The target was the endodeoxyribonuclease RusA from Bifidobacterium.

Target sequence: MSAADHTIPGAPVVVFSVPGTPIPKARPRVYGGRGITPKRTRDAEKRIRDQFQARYPEFTPFDEPIQLAVTFWMPDRKTRDIDNLAKLVQDALNTIAYTDDRWIHELHAHLIQPDHKVIGTRGWRKRRAGDPLTWRHTLYEPHTSIRIQPTTINHK

Starting binder sequence: MRSFERIFPTMREARRFLRRFNKRFGGNISIHITRDPFGNIIVRVEFDIDEESYEALEEFLAEEEEEEQ

Here is the predicted structure of the unmutated complex.
């Protein structure tokens, strides 16, 4: 079995984006905003659910093995825990995009930080706070891209 | 760009490994988590590191393998 994508050709595909800085799932020893950790997590999950439901208002949740693919477009180069970023998305979409997160048999997660250097008036220079965000020199705004589709990978 | 693959009996162990990895290494990262036919969790990680971090990565992977025994 390849380590590559195992999606089913022609199957229905959920694709949507969530504007805003990706937020990781809060944990007792994971960094988050002091005093706003539970609310910040709940608000981030609600933003994901709201975007999904706006695009798929009468969606029947997947009840079969799926691939979840997420890309986190970050606002800076600070270290982030991709596992906790993915966990927040998984929890937010549980029961609405899929009936149970145990259906996630395949996860693809990508963390993208802005380019370390930018082009200035005197050539390439190190990124500073306030510079436009680019990845491979293409502008972006912080957001999360999400794709869900059935997969050939089955549990045993 | 470097990559590696690890296999874990449970998702809990896989997530703990990733948290330890993320404490040591930053940058652009891609993970791919799947299951084998026996239910083991296969974690593949692809990420950018500079050459000065190669030795630290090899030490990290060796430490994690030793602790899993």
């Amino acid at each position: 079995m390849s380590a590559a994508d195992h999606t089913i050709p022609g199957a229905p595909v959920v694709v949507f984006s969530v504007p805003g800085t990706p937020i990781p799932k809060a944990r007792p020893r994971v960094y988050g905003g002091r005093g706003i950790t539970p609310k910040r997590t709940r608000d981030a999950e609600k933003r994901i659910r709201d975007q999904f439901q706006a695009r798929y208002p009468e969606f029947t949740p997947f009840d079969e093995p799926i691939q979840l693919a997420v890309t986190f477009w970050m606002p800076d180069r600070k270290t982030r825990d991709i596992d906790n970023l993915a966990k927040l998305v998984q929890d937010a979409l549980n029961t609405i995009a899929y009936t149970d997160d145990r259906w996630i048999h395949e996860l693809h997660a990508h963390l993208i930080q802005p380019d370390h250097k930018v082009i200035g008036t005197r050539g390439w220079r190190k990124r500073r706070a306030g510079d436009p965000l680019t990845w491979r020199h293409t502008l972006y705004e912080p957001h999360t891209s999400i794709r869900i589709q059935p997969t050939t990978i089955n549990h045993k | 760009m470097r990559s590696f693959e690890r296999i874990f009996p449970t998702m809990r162990e896989a997530r703990r490994f990733l948290r330890r990895f993320n404490k040591r290494f930053g940058g652009n990262i891609s993970i791919h988590i799947t299951r084998d036919p026996f239910g083991n969790i296969i974690v593949r990680v692809e990420f950018d590191i500079d050459e000065e971090s190669y030795e630290a990565l090899e030490e990290f992977l060796a430490e994690e393998e030793e602790e899993e025994q």

All structures and binding outcomes described here came from computational prediction, not from measurement.

## Mutant 1: I29->K

Binder I29, in the second strand, rested against target I82 and L111 and shared a backbone hydrogen bond with L111. With I29->K, predicted affinity fell sharply. Lysine kept the backbone bond but lost both side-chain contacts, probably because a charged, flexible chain suited this hydrophobic patch poorly.

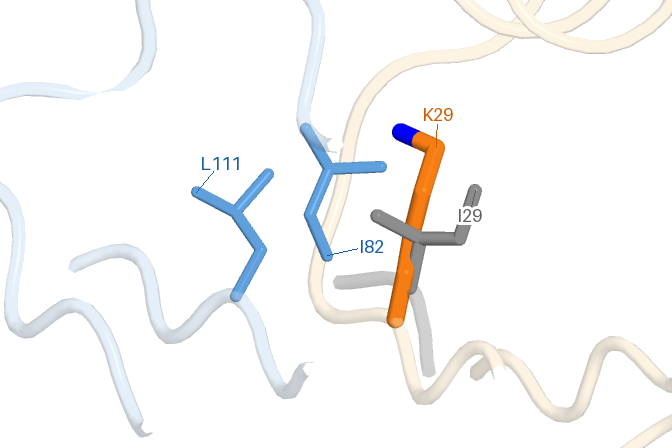
I29->K beside target I82 and L111, with the old side chain gray, the new one orange and target residues blue. In every panel, a dashed line is a polar contact in that particular model; some don't hold up in repeat predictions, and the text doesn't count them.

## Mutant 2: G27->A + I29->K

Binder G27, in a loop, only grazed target L111 and Q113, while I29 lay against I82 and L111. The pair was expected to hurt badly. A27 brushed target T79, and K29 hydrogen-bonded to Q113 but again lost the hydrophobic contacts. Its positive charge also sat near target R77, a likely further cost.

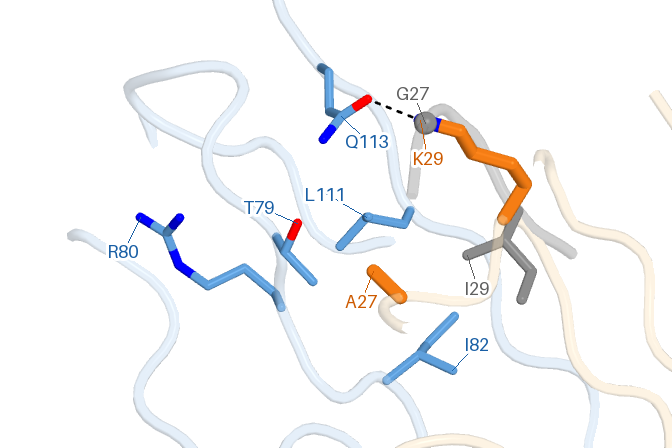
G27->A + I29->K with target T79, I82, L111 and Q113.

## Mutant 3: R15->Y + N28->R

Binder R15, in the first helix, formed a salt bridge with target D83, touched K87 and lay near the like-charged R27. Binder N28 hydrogen-bonded to the backbone of target Q113. Predicted affinity was much lower. Y15 touched D83 but could not pair with its charge. R28 traded the Q113 bond for a salt bridge to target D115, while approaching the positive R77. Either mutation could have been responsible.

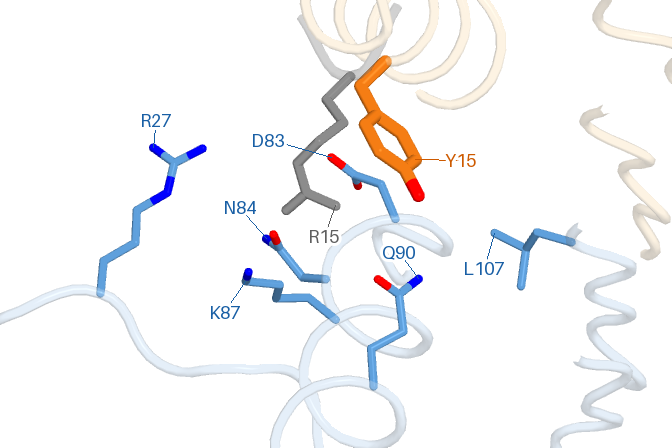
R15->Y with nearby target residues, including R27, D83 and K87.

## Mutant 4: I29->L + P37->R

Binder I29 contacted target I82 and L111, whereas P37, in a loop, had no lasting contact. These mutations were expected to hurt. L29 kept I82 and the backbone bond but lost its side-chain contact with L111, and R37 found no partner. Shape may have mattered at position 29 as well as hydrophobicity, though an indirect effect of losing the proline remained possible.

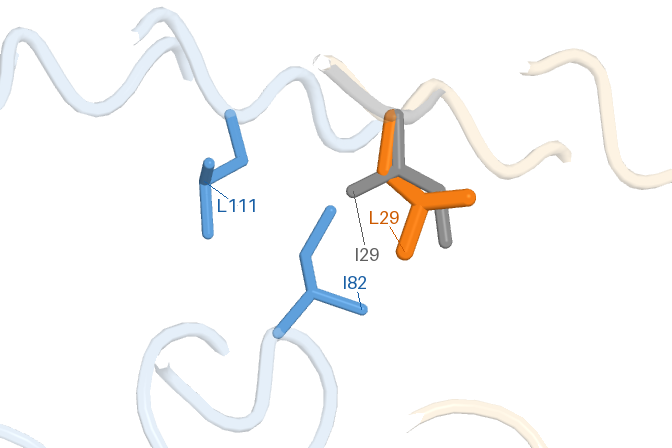
I29->L next to target I82 and L111.

## Mutant 5: I29->F + I33->R

Both isoleucines belonged to the binder strand that paired with the target's sheet, I29 meeting I82 and L111, and I33 meeting L107. A large drop in predicted affinity followed. Both new residues kept those contacts and their backbone bonds, so contacts alone did not explain it. Phenylalanine's bulk or arginine's charge beside a leucine may have been unfavorable.

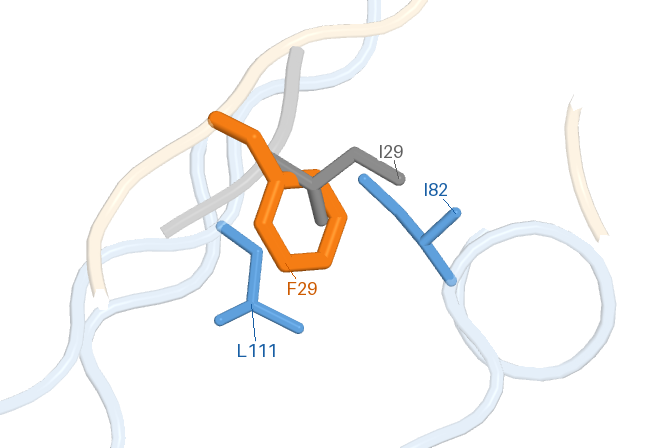
I29->F with target I82 and L111.

## Mutant 6: R19->W + H32->K

Binder R19 formed a salt bridge with target D83 and lay near R27, while binder H32 touched and hydrogen-bonded to target H108. Predicted affinity was lower. W19 merely brushed target D81, and K32 stayed against H108 without the hydrogen bond. Each mutation removed a polar interaction, and either loss could have contributed.

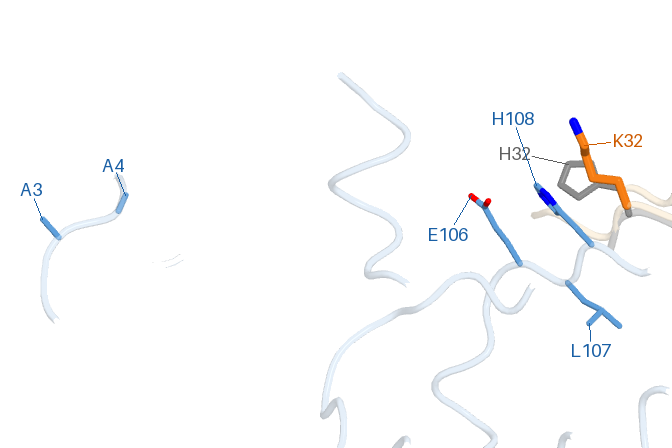
H32->K near target E106, L107 and H108.

## Mutant 7: E55->Q

Binder E55, in the second helix, did not engage the target. Predicted affinity was essentially unchanged by E55->Q. Glutamine made no contact either, suggesting that this charge mattered little to the interface.

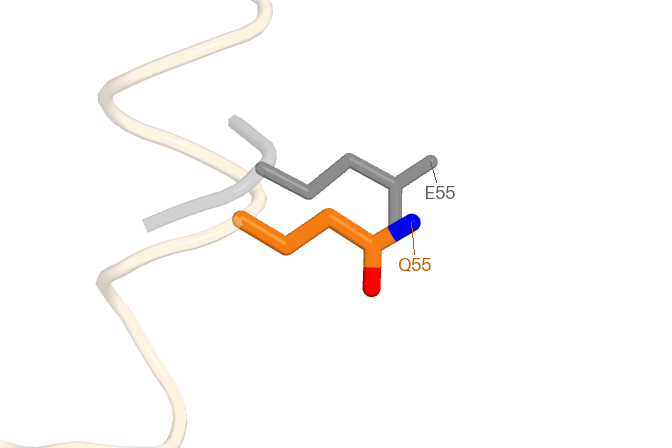
E55->Q, with no target residue close enough to be drawn.

## Mutant 8: G27->A

Binder G27 lay just within reach of target L111 and Q113. On its own, G27->A was expected to hurt considerably. Alanine grazed the same residues, but binder I29 lost contact with target I82, and binder N22 lost its hydrogen bond to D81. Glycine allows backbone angles that other residues disfavor, so the methyl group may have shifted this loop and its neighbors.

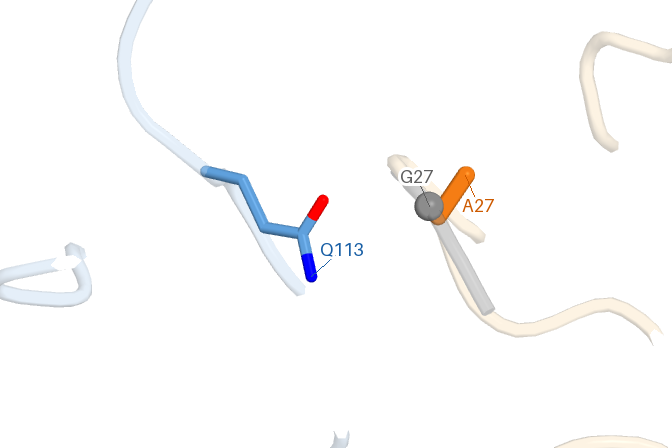
G27->A near target Q113.

## Mutant 9: R15->P + I29->L

Binder R15 supplied a salt bridge to target D83, and I29 sat against I82 and L111. Predicted affinity dropped steeply. P15 touched D83 without the salt bridge, and L29 again lacked side-chain contact with L111. Proline, having no backbone amide hydrogen, may also have disturbed the helix.

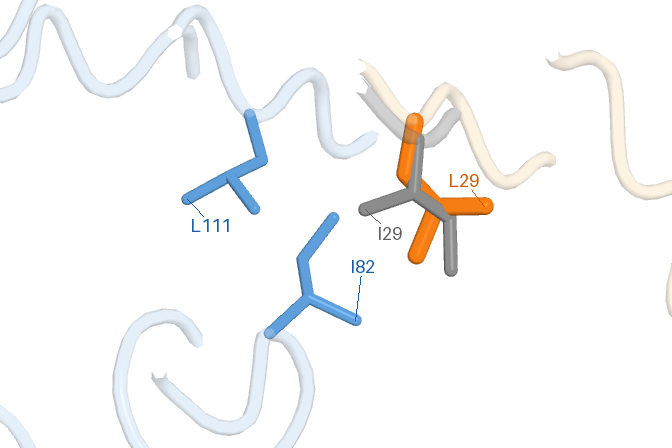
I29->L alongside target I82 and L111.

## Mutant 10: N22->A

Binder N22, in the first helix, touched target D81 and hydrogen-bonded to it. N22->A was expected to make little difference. Alanine kept the contact without the bond, which suggested that the bond was dispensable, perhaps because water could satisfy the aspartate instead.

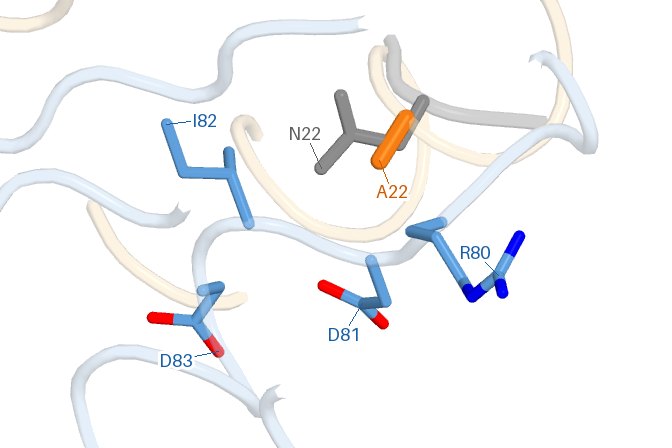
N22->A with target R80, D81, I82 and D83.

## Mutant 11: R19->Q + G27->L

Binder R19 paired with the charge of target D83, and G27 skimmed L111 and Q113. The combination gave much lower predicted affinity. Q19 replaced the salt bridge with a neutral hydrogen bond, and L27 made no lasting contact. Weaker electrostatic attraction and a strained loop were both plausible causes.

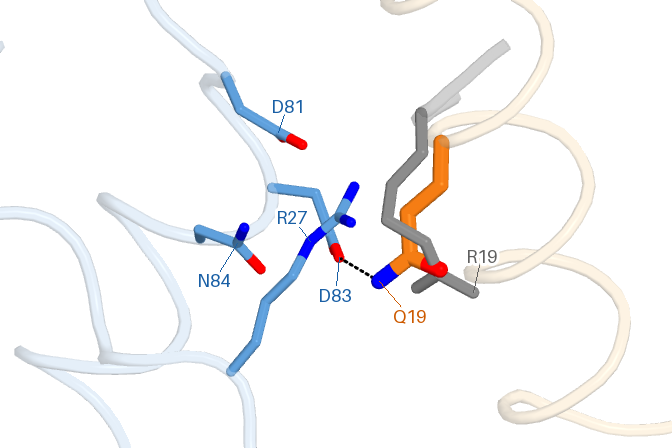
R19->Q with target R27, D81, D83 and N84.

## Mutant 12: E5->K + N28->D

Binder E5, in the first strand, had no regular partner on the target, while N28 bonded to the backbone of Q113. Predicted affinity went down. K5 made no contact. D28 kept the Q113 bond, touched target I112 and added a hydrogen bond to W135. These gains did not account for the result, and showed why added contacts need not raise predicted affinity.

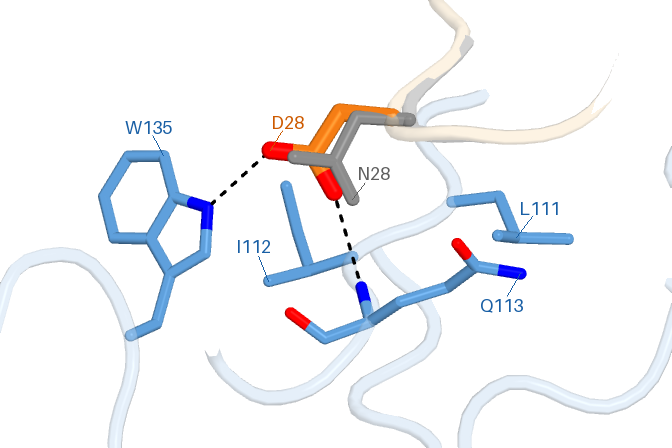
D28, from N28->D, among target L111, I112, Q113 and W135.

## Mutant 13: G26->N

Binder G26, in the loop before the second strand, made no consistent contact with the target. G26->N was expected to help, and this mutant replaced the starting design as the current lead. Asparagine hydrogen-bonded to target Q113 and the backbone of R77, and rested against T79. Its neutral amide probably tied the binder loop to these target loops without bringing positive charge near R77.

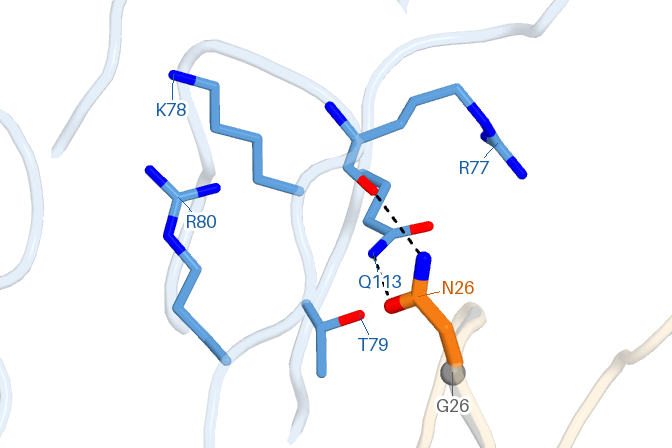
G26->N with target R77, K78, T79, R80 and Q113.

## Mutant 14: I29->K

In the current lead, which carried N26, binder I29 touched target I82 and kept its backbone bond to L111. Predicted affinity was lower with lysine. K29 touched both I82 and L111, but binder I31 lost its side-chain contact with target A109. Contact alone was apparently insufficient, and a charge probably remained unfavorable in this patch.

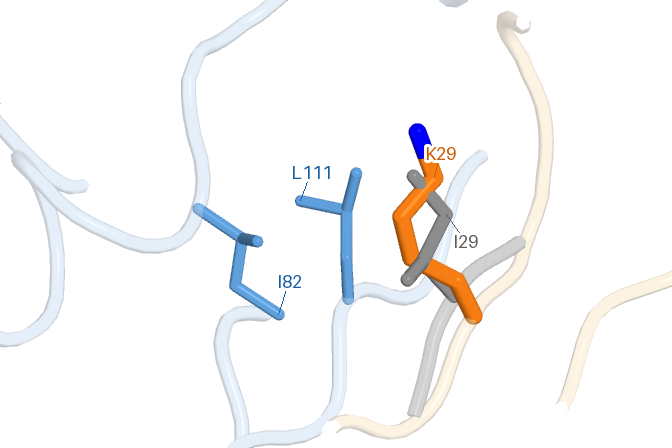
I29->K beside target I82 and L111.

## Mutant 15: G27->A + F47->I

Binder G27 was at the edge of contact with target L111 and Q113, and F47, in the third strand, did not engage the target. Predicted affinity was higher, and both mutations joined N26 in the current lead. A27 still only grazed the target and I47 made no contact, but binder N26 gained a hydrogen bond to target T79.

G27->A alone had been expected to hurt the starting design, so its effect may have depended on N26 or I47. Alternatively, F47->I may have outweighed its cost by adjusting the binder's fold. No mutant separated these possibilities.

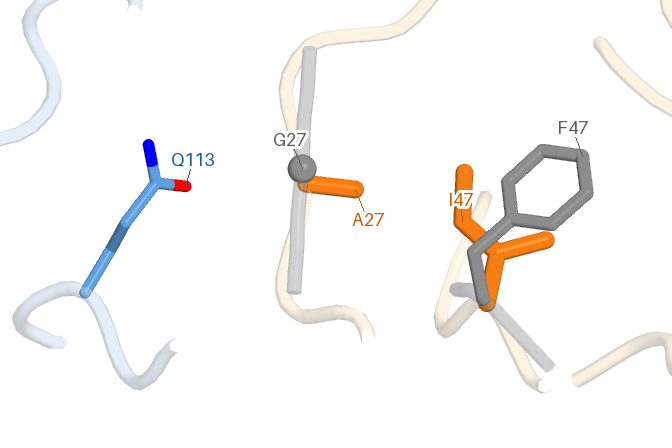
G27->A + F47->I, shown with target Q113.

## Mutant 16: I29->K + P37->E

In the current lead, binder I29 lay against target I82 and L111, and P37 had no persistent contact. This pair was expected to hurt. K29 retained the contacts and E37 made none. The result fitted the earlier cost of lysine at position 29, although P37->E could have contributed.

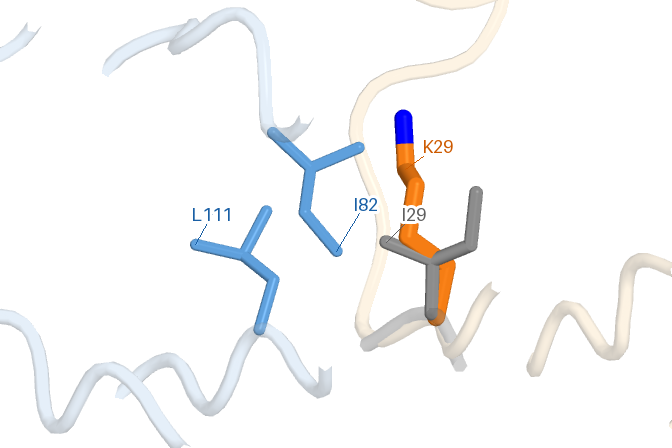
I29->K with target I82 and L111.

## What the predictions favor

The best design was mutant 15, carrying G26->N + G27->A + F47->I. Its predicted affinity was far higher than that of the starting design, and its interface was modelled with confidence.

Final binder sequence: MRSFERIFPTMREARRFLRRFNKRFNANISIHITRDPFGNIIVRVEIDIDEESYEALEEFLAEEEEEEQ

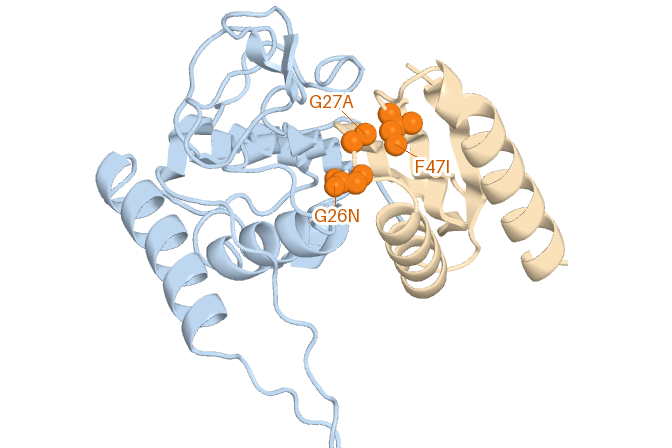
The final complex, with the target pale blue, the binder pale orange and side chains that differ from the start as orange spheres.

The predictions favored a binder strand extending the target's sheet, with backbone bonds from binder I29, I31 and I33 to target L111, A109 and L107. These hydrophobic side chains covered the same residues and target I82. Isoleucine was preferred at position 29: lysine consistently lowered predicted affinity, as did leucine and phenylalanine, though those two were tried only alongside other mutations. Between the isoleucines, polar binder S30 and H32 bonded to target H110 and E106 in the final model.

In the preceding binder loop, the predictions favored asparagine at position 26, reaching target R77, T79 and Q113, and supported keeping N28. Position 27 appeared to need a small residue, with alanine favored only in the company of N26 and I47.

On the first helix, binder R15 held the salt bridge to target D83. R19 lacked its own in the final model, although every mutant replacing either arginine had lower predicted affinity, always with a second mutation present. Binder positions 22 and 55 tolerated the changes tried. The likeliest things to avoid were charge in the hydrophobic patch, positive side chains near target R77, and loss of the positive partner for D83.